Engineer: The target is a DUF1652 domain-containing protein from Pseudomonas aeruginosa, possibly a single domain of it: MRLTFEQARQLIEPSFSPFTCSCTRDRDGAMSSLLGNALTGTIEAFSTGIGTEQWRTPEAVTQLIRDLRLDIAP

The starting design is an 83-residue minibinder: DSSKSTTERIIELLRDYLAENPDSPAAPAFRRIAERLEEAHRAGEPFTLKDVKAEIARNTPPPLVAEALQIFADFLREVFSDQ

In silico complex, binder last:
């Protein structure tokens, strides 16, 4: 099953609570994400150039969330 | 008002900063980041905060690394809050 960007965003953004997560889609279909820590005001992670294949299915989204969590600090 | 990608907006902020602050201790790192970000965008490859931190660490005097990171973080906040 293929997800729309909005469906993918609704799976991804809540997955990092209490960190904030903002996902945007560029016009070429690539996704960018920014994970922030509202308590400290710091940026925890950032990525651009996330290809459509990384969010177009629920299985891909699950793996993307794991990958983004690995970017949050050592 | 054209539809700029996240990458293009970050590069624009970097270029504006470099024009206003050519002698900043962050400038060498920001030049490299802009180059790598353009390359990644052209290649369709991801670019991450770890890439940013690597260039800042490589190109910035150690006592000033935190300041350079804070400046870049402010660029990210601006880009993502204006979406």
């Amino acid at each position: 099953m293929r997800l729309t960007f909005e469906q993918a965003r609704q799976l991804i953004e809540p997955s990092f609570s209490p960190f904030t997560c903002s996902c945007t889609r560029d016009r070429d279909g690539a996704m960018s994400s920014l994970l922030g820590n509202a308590l400290t005001g710091t940026i925890e992670a950032f990525s651009t150039g996330i290809g459509t294949e990384q969010w177009r299915t629920p299985e891909a989204v699950t793996q993307l969330i794991r990958d983004l969590r690995l970017d949050i600090a050592p | 008002d054209s539809s700029k990608s996240t990458t293009e907006r970050i590069i624009e902020l970097l270029r504006d900063y470099l024009a206003e602050n050519p002698d900043s201790p962050a400038a060498p790192a920001f030049r490299r980041i802009a180059e790598r970000l353009e390359e990644a965008h052209r290649a369709g490859e991801p670019f991450t905060l770890k890439d940013v931190k690597a260039e800042i660490a490589r190109n910035t005097p150690p006592p000033l690394v935190a300041e350079a990171l804070q400046i870049f973080a402010d660029f990210l906040r601006e880009v993502f809050s204006d979406q």

How does it sit on the target?

Analyst: All structures and binding effects here are model predictions, and experiments might show otherwise. The binder lies against the target's strands, with its Phe47 and Leu49 pairing backbone to backbone with target Thr48 and Phe46. Binder Ile10, Leu49, Leu76 and Phe80 gather around target Phe46, and the last two, on helix 4, also reach target Leu34. Among the polar contacts, binder Thr6 hydrogen-bonds to target Asp26 and Ser32, and binder Lys50 forms a salt bridge with target Asp71.

Engineer: Binder Leu49 rests on target Ala45 and Phe46, and binder Leu76 on target Leu34, Ile43 and Phe46. Does Leu49Pro with Leu76Gln improve recognition?

Analyst: No, predicted recognition worsens greatly, and no reliable binding pose emerges. Proline lacks the amide hydrogen used in backbone pairing, and glutamine brings a polar group to a hydrophobic patch. Either could be responsible.

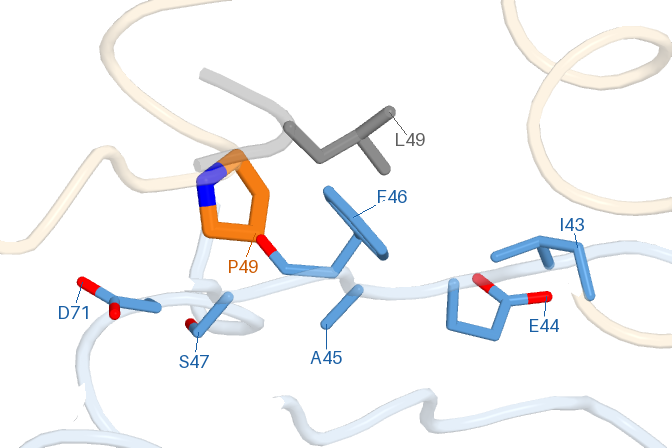
Leu49Pro, with the old side chain gray, the new one orange, and target residues including Ala45 and Phe46 blue. The close-ups each come from a single predicted structure, whose polar contacts are dashed; only those that persist from model to model count as bonds in the text.

Engineer: Back on the starting design, binder Thr7 grazes target Thr48, and binder Leu76 covers that hydrophobic patch. Does Thr7Ser with Leu76Ile weaken or strengthen the grip?

Analyst: It strengthens the predicted grip, so this variant becomes the incumbent, the design that further substitutions build on. Binder Ser7 hydrogen-bonds to target Thr48, which binder Thr6 now also touches. Binder Ile76 keeps target Ile43 and Phe46, while binder Ile10 loses Phe46. The new bond or the fit of isoleucine may help, but their effects cannot be separated.

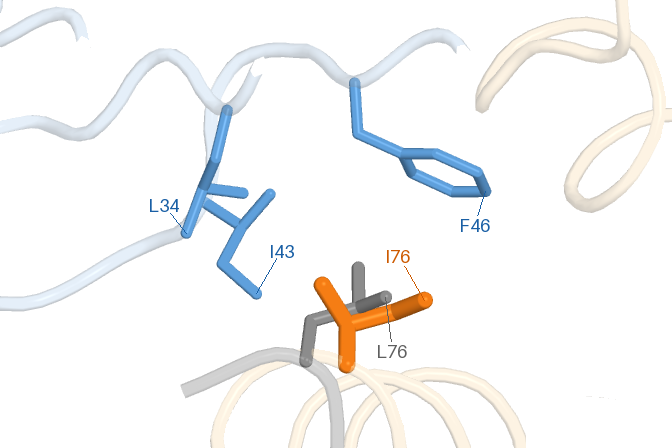
Leu76Ile beside target Leu34, Ile43 and Phe46.

Engineer: In this incumbent, binder Lys50 only brushes target Leu70 and Asp71. Should Lys50Leu be avoided?

Analyst: Not necessarily; it is predicted to be neutral. Leucine rests against target Asp71, suggesting that the charge adds little here. The incumbent keeps lysine.

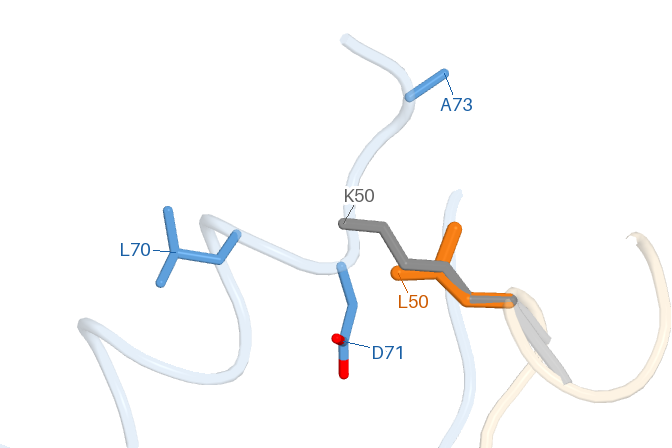
Lys50Leu beside target Leu70 and Asp71.

Engineer: Binder Ala73 scarcely reaches target Ile43, while binder Ile76 sits on target Ile43 and Phe46. Does Ala73Tyr with Ile76Asp improve recognition?

Analyst: No, computed recognition is far worse, and the binder has no dependable placement. Burying aspartate among hydrophobic residues is probably costly, though tyrosine may also crowd the interface.

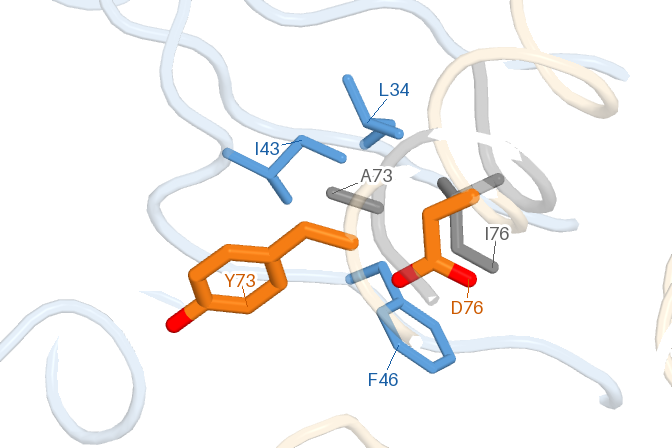
Ile76Asp and Ala73Tyr with target Leu34, Ile43 and Phe46.

Engineer: Binder Ser3 lightly touches target Arg27, as binder Lys50 does target Leu70 and Asp71. What does Ser3Glu with Lys50His do to the grip?

Analyst: It weakens the modelled grip. Binder Glu3 lies against target Arg27 and forms a salt bridge, while binder His50 has no lasting contact. An exposed salt bridge may be worth little, but neither substitution can be singled out.

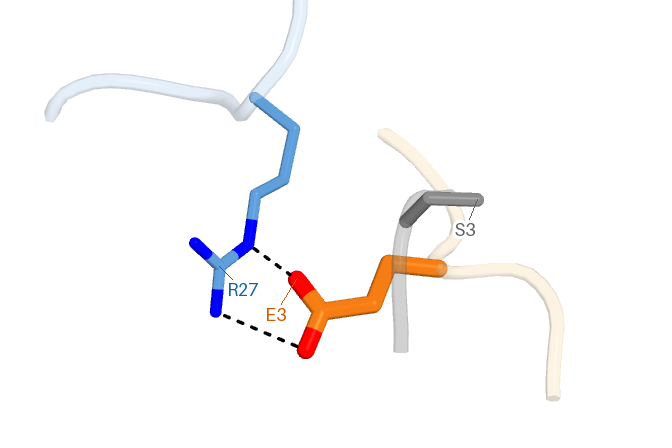
Ser3Glu beside target Arg27.

Engineer: Binder Ser5 leans on target Asp26. Binder Thr6 hydrogen-bonds to target Asp26 and Ser32 and touches target Thr48. Should Ser5Thr with Thr6Val be avoided?

Analyst: No, the pair boosts predicted binding and is carried forward. Binder Thr5 stays on target Asp26. Binder Val6 gives up the side-chain hydrogen bonds, keeps the backbone one, and nestles against target Asp26, Ser32 and Phe46. Target Phe46 also gains binder Ile10 and Phe80 while losing binder Val52 and Phe72. That repacking may contribute, though this variant cannot show which substitution matters.

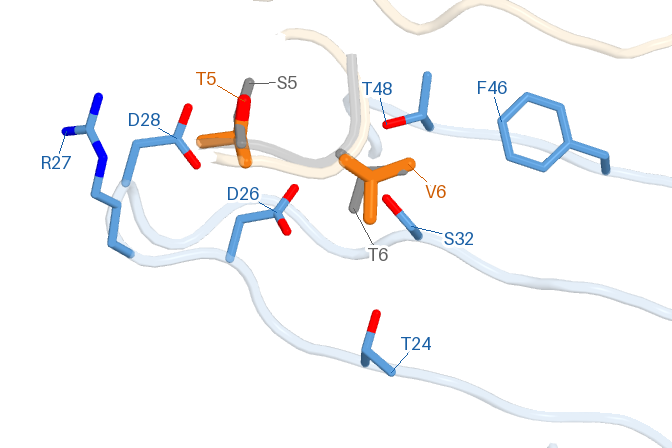
Thr6Val and Ser5Thr near target Asp26, Ser32 and Phe46.

Engineer: The binder's own Thr48 skims target Phe46, Ser47 and Asp71. Does Thr48Val improve recognition?

Analyst: No, predicted recognition worsens. Valine settles against target Ser47 and Asp71, but binder Val6, Ile10 and Phe80 lose target Phe46 as binder Val52 and Phe72 return to it. The closer local fit may come with a less favorable seating overall.

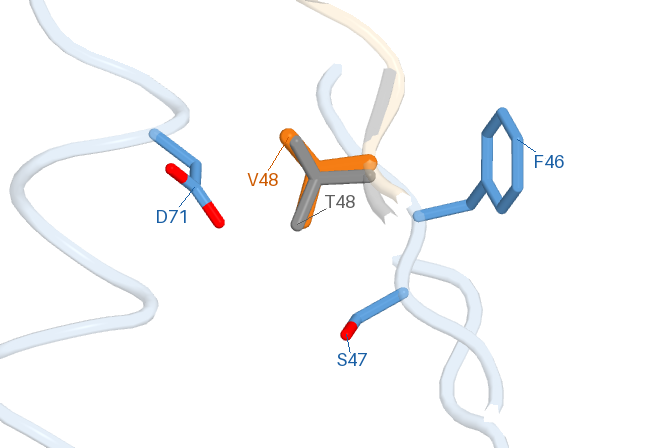
Binder Thr48Val near target Phe46, Ser47 and Asp71.

Engineer: Binder Pro46 has faint contact with target Ser47 through Ile50 and Gln54. Binder Leu49 touches target Ala45 and pairs with target Phe46. Does Pro46Tyr with Leu49Ile weaken or strengthen the grip?

Analyst: It weakens the predicted grip sharply. Binder Tyr46 meets target Ile50, and binder Ile49 retains leucine's contacts, yet binder Val6, Ile10 and Phe80 again leave target Phe46. The bulky ring or isoleucine's branch near the backbone may shift the binder.

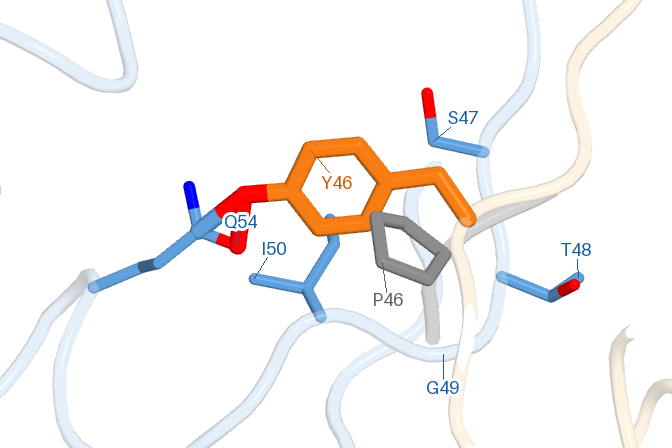
Pro46Tyr near target Ile50 and Gln54.

Engineer: The incumbent's Lys50 now hydrogen-bonds to the backbone of target Leu70 and lies against target Asp71. Should Lys50Leu be avoided in this setting?

Analyst: Not necessarily; computed binding is again about level, and lysine stays. Leucine keeps the contact with target Asp71 without the hydrogen bond, so that bond seems dispensable.

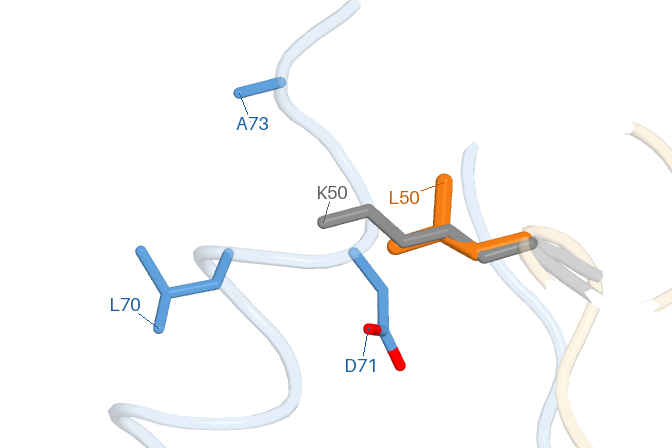
Lys50Leu with target Leu70, Asp71 and Ala73.

Engineer: Binder Pro46 still only grazes the stretch around target Ile50. Does Pro46Val alone improve recognition?

Analyst: Yes, predicted recognition improves, making this the incumbent. Valine sits against target Ile50, and a compact hydrophobic side chain probably turns a glancing contact into useful packing.

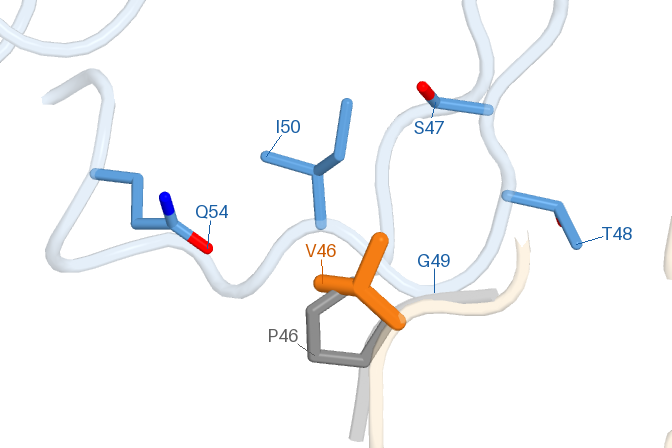
Pro46Val near target Gly49, Ile50 and Gln54.

Engineer: Binder Phe47 pairs with the backbone of target Thr48, and binder Ala73 hardly touches target Ile43. How does Phe47Ile with Ala73Ile affect the grip?

Analyst: The modelled grip is much weaker. Binder Ile47 keeps the pairing and binder Ile73 reaches target Ile43, but binder Ile76 loses target Leu34 and binder Phe80 loses target Ser32. Extra bulk at binder position 73 may displace helix 4, or the lost ring may have supported the binder's fold.

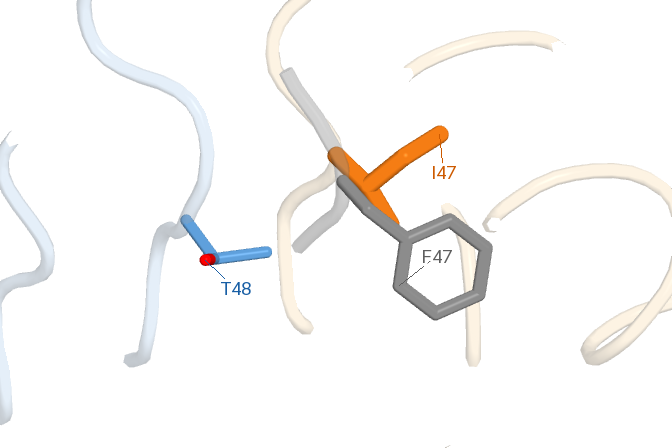
Phe47Ile beside target Thr48.

Engineer: Binder Val46 rests on target Ile50. Should Val46Ile be avoided?

Analyst: Not necessarily; the prediction is neutral. Isoleucine touches the same residue, and its extra carbon apparently adds nothing. Valine remains.

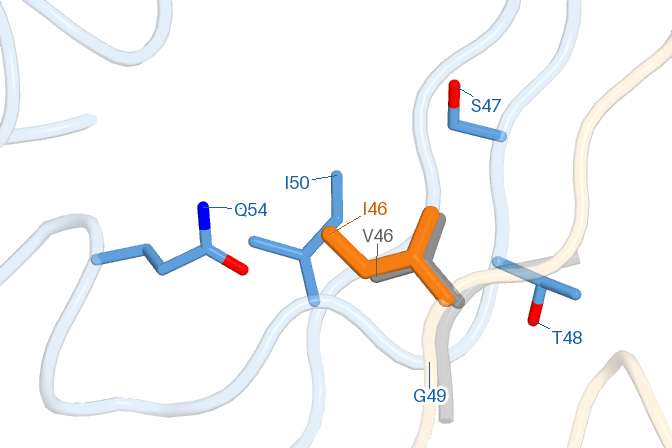
Val46Ile near target Ile50 and Gln54.

Engineer: Binder Phe80 covers target Ser32, Ser33, Leu34 and Phe46. Does Phe80Met improve recognition?

Analyst: Yes, computed recognition improves, and the incumbent takes methionine. It keeps those contacts except target Ser33. A flexible hydrophobic chain may fit this surface better than a rigid ring, although the contacts alone do not explain the gain.

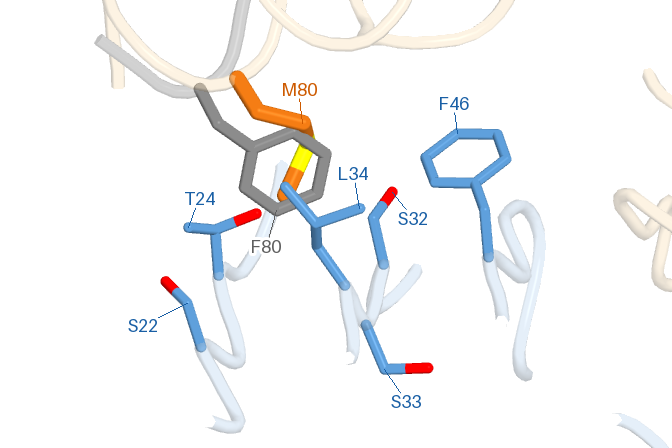
Phe80Met against target Ser32, Leu34 and Phe46.

Engineer: Binder Lys50 still bonds to the backbone of target Leu70 and touches target Asp71. Does Lys50Arg weaken or strengthen the grip?

Analyst: Neither, the expected grip is essentially unchanged, so lysine is retained. Arginine forms a salt bridge with target Asp71 but drops the backbone bond, perhaps trading one modest contact for another.

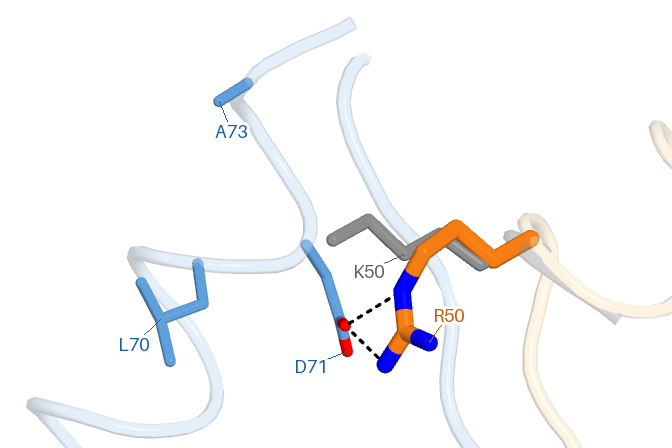
Lys50Arg beside target Leu70 and Asp71.

Engineer: Binder Leu49 pairs with and lies on target Phe46, while binder Ile76 touches target Ile43 and Phe46. Should Leu49Tyr with Ile76Tyr be avoided?

Analyst: Yes, predicted binding drops. Binder Tyr49 keeps the pairing and spreads across target Ile43 through Phe46. Binder Tyr76 touches target Leu34 and Phe46 and bonds to the backbone of target Ser33 and Ser47. However, binder Val6 and Ile10 lose target Phe46 as binder Val52 and Phe72 move onto it. The rings may win their contacts at the expense of helix 1.

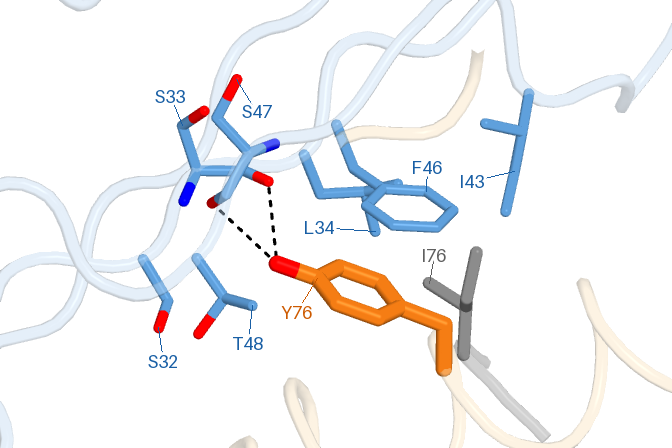
Ile76Tyr among target Ser33, Leu34, Phe46 and Ser47.

Engineer: Binder Val6 contacts target Asp26, Ser32 and Phe46, with a backbone hydrogen bond to the aspartate. Does the reversal Val6Thr improve recognition?

Analyst: No; predicted recognition is unaffected, and valine stays. Threonine restores the side-chain hydrogen bonds to target Asp26 and Ser32 and still reaches target Phe46. Their shared shape may matter more than polarity. This also hints that Ser5Thr contributes to the earlier gain, though the surrounding design differs.

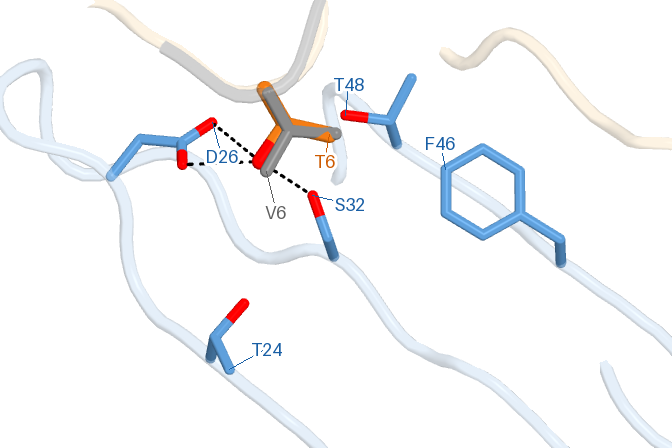
Val6Thr near target Asp26, Ser32 and Phe46.

Engineer: Binder Thr5 touches target Asp26 and Asp28, and binder Thr48 touches target Ser47. Does Thr5Val with Thr48Trp weaken or strengthen the grip?

Analyst: Neither, the computed grip is about the same, and the incumbent stands. Binder Val5 keeps both contacts, and binder Trp48 extends from target Ser47 to Asp67, Leu68 and Asp71. Meanwhile binder Val6 trades target Ser32 and Phe46 for target Thr48, so gains and losses may cancel.

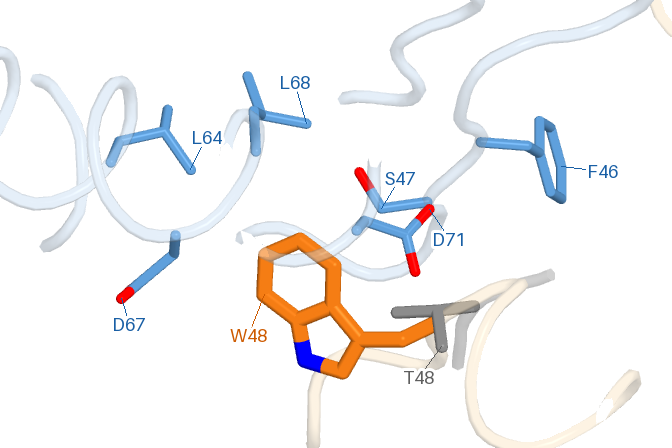
Binder Thr48Trp near target Ser47, Asp67, Leu68 and Asp71.

Engineer: Which design is best overall?

Analyst: The incumbent carrying Ser5Thr, Thr6Val, Thr7Ser, Pro46Val, Leu76Ile and Phe80Met, which is predicted to bind far better than the starting design, in a confidently modelled pose: DSSKTVSERIIELLRDYLAENPDSPAAPAFRRIAERLEEAHRAGEVFTLKDVKAEIARNTPPPLVAEALQIFADFIREVMSDQ

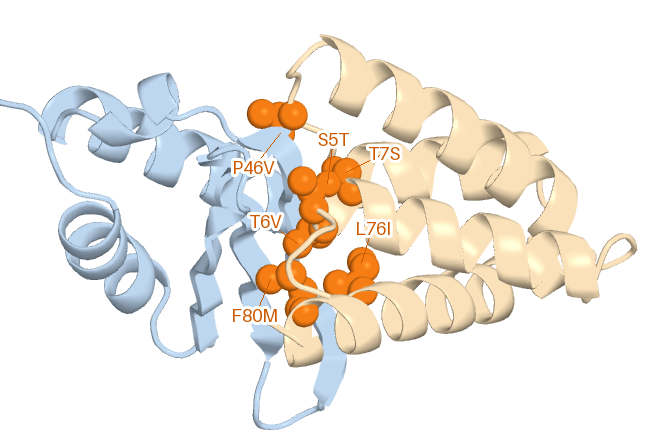
The final complex, with the target pale blue, the binder pale orange, and side chains that differ from the start as orange spheres.

Engineer: What does this target want from a binder?

Analyst: The predictions favor moderately sized hydrophobic side chains around target Phe46 and neighboring Leu34 and Ile43, supplied by binder Val6, Ile10, Leu49, Ile76 and Met80. The favored designs keep binder Phe47 and Leu49 paired with the target's backbone. Binder position 46 does well with valine or isoleucine against target Ile50, position 80 with methionine, and position 6 with valine or threonine beside target Asp26 and Ser32. Binder position 50 accepts lysine, arginine or leucine.

The predictions disfavor valine at binder position 48. On the less certain evidence of paired substitutions, they also discourage replacing binder Phe47 or Leu49, enlarging binder Ala73, or putting glutamine, aspartate or tyrosine at binder position 76. Added contacts and salt bridges do not reliably improve predicted binding, and an added contact deserves particular caution when it draws binder Val6 and Ile10 away from target Phe46.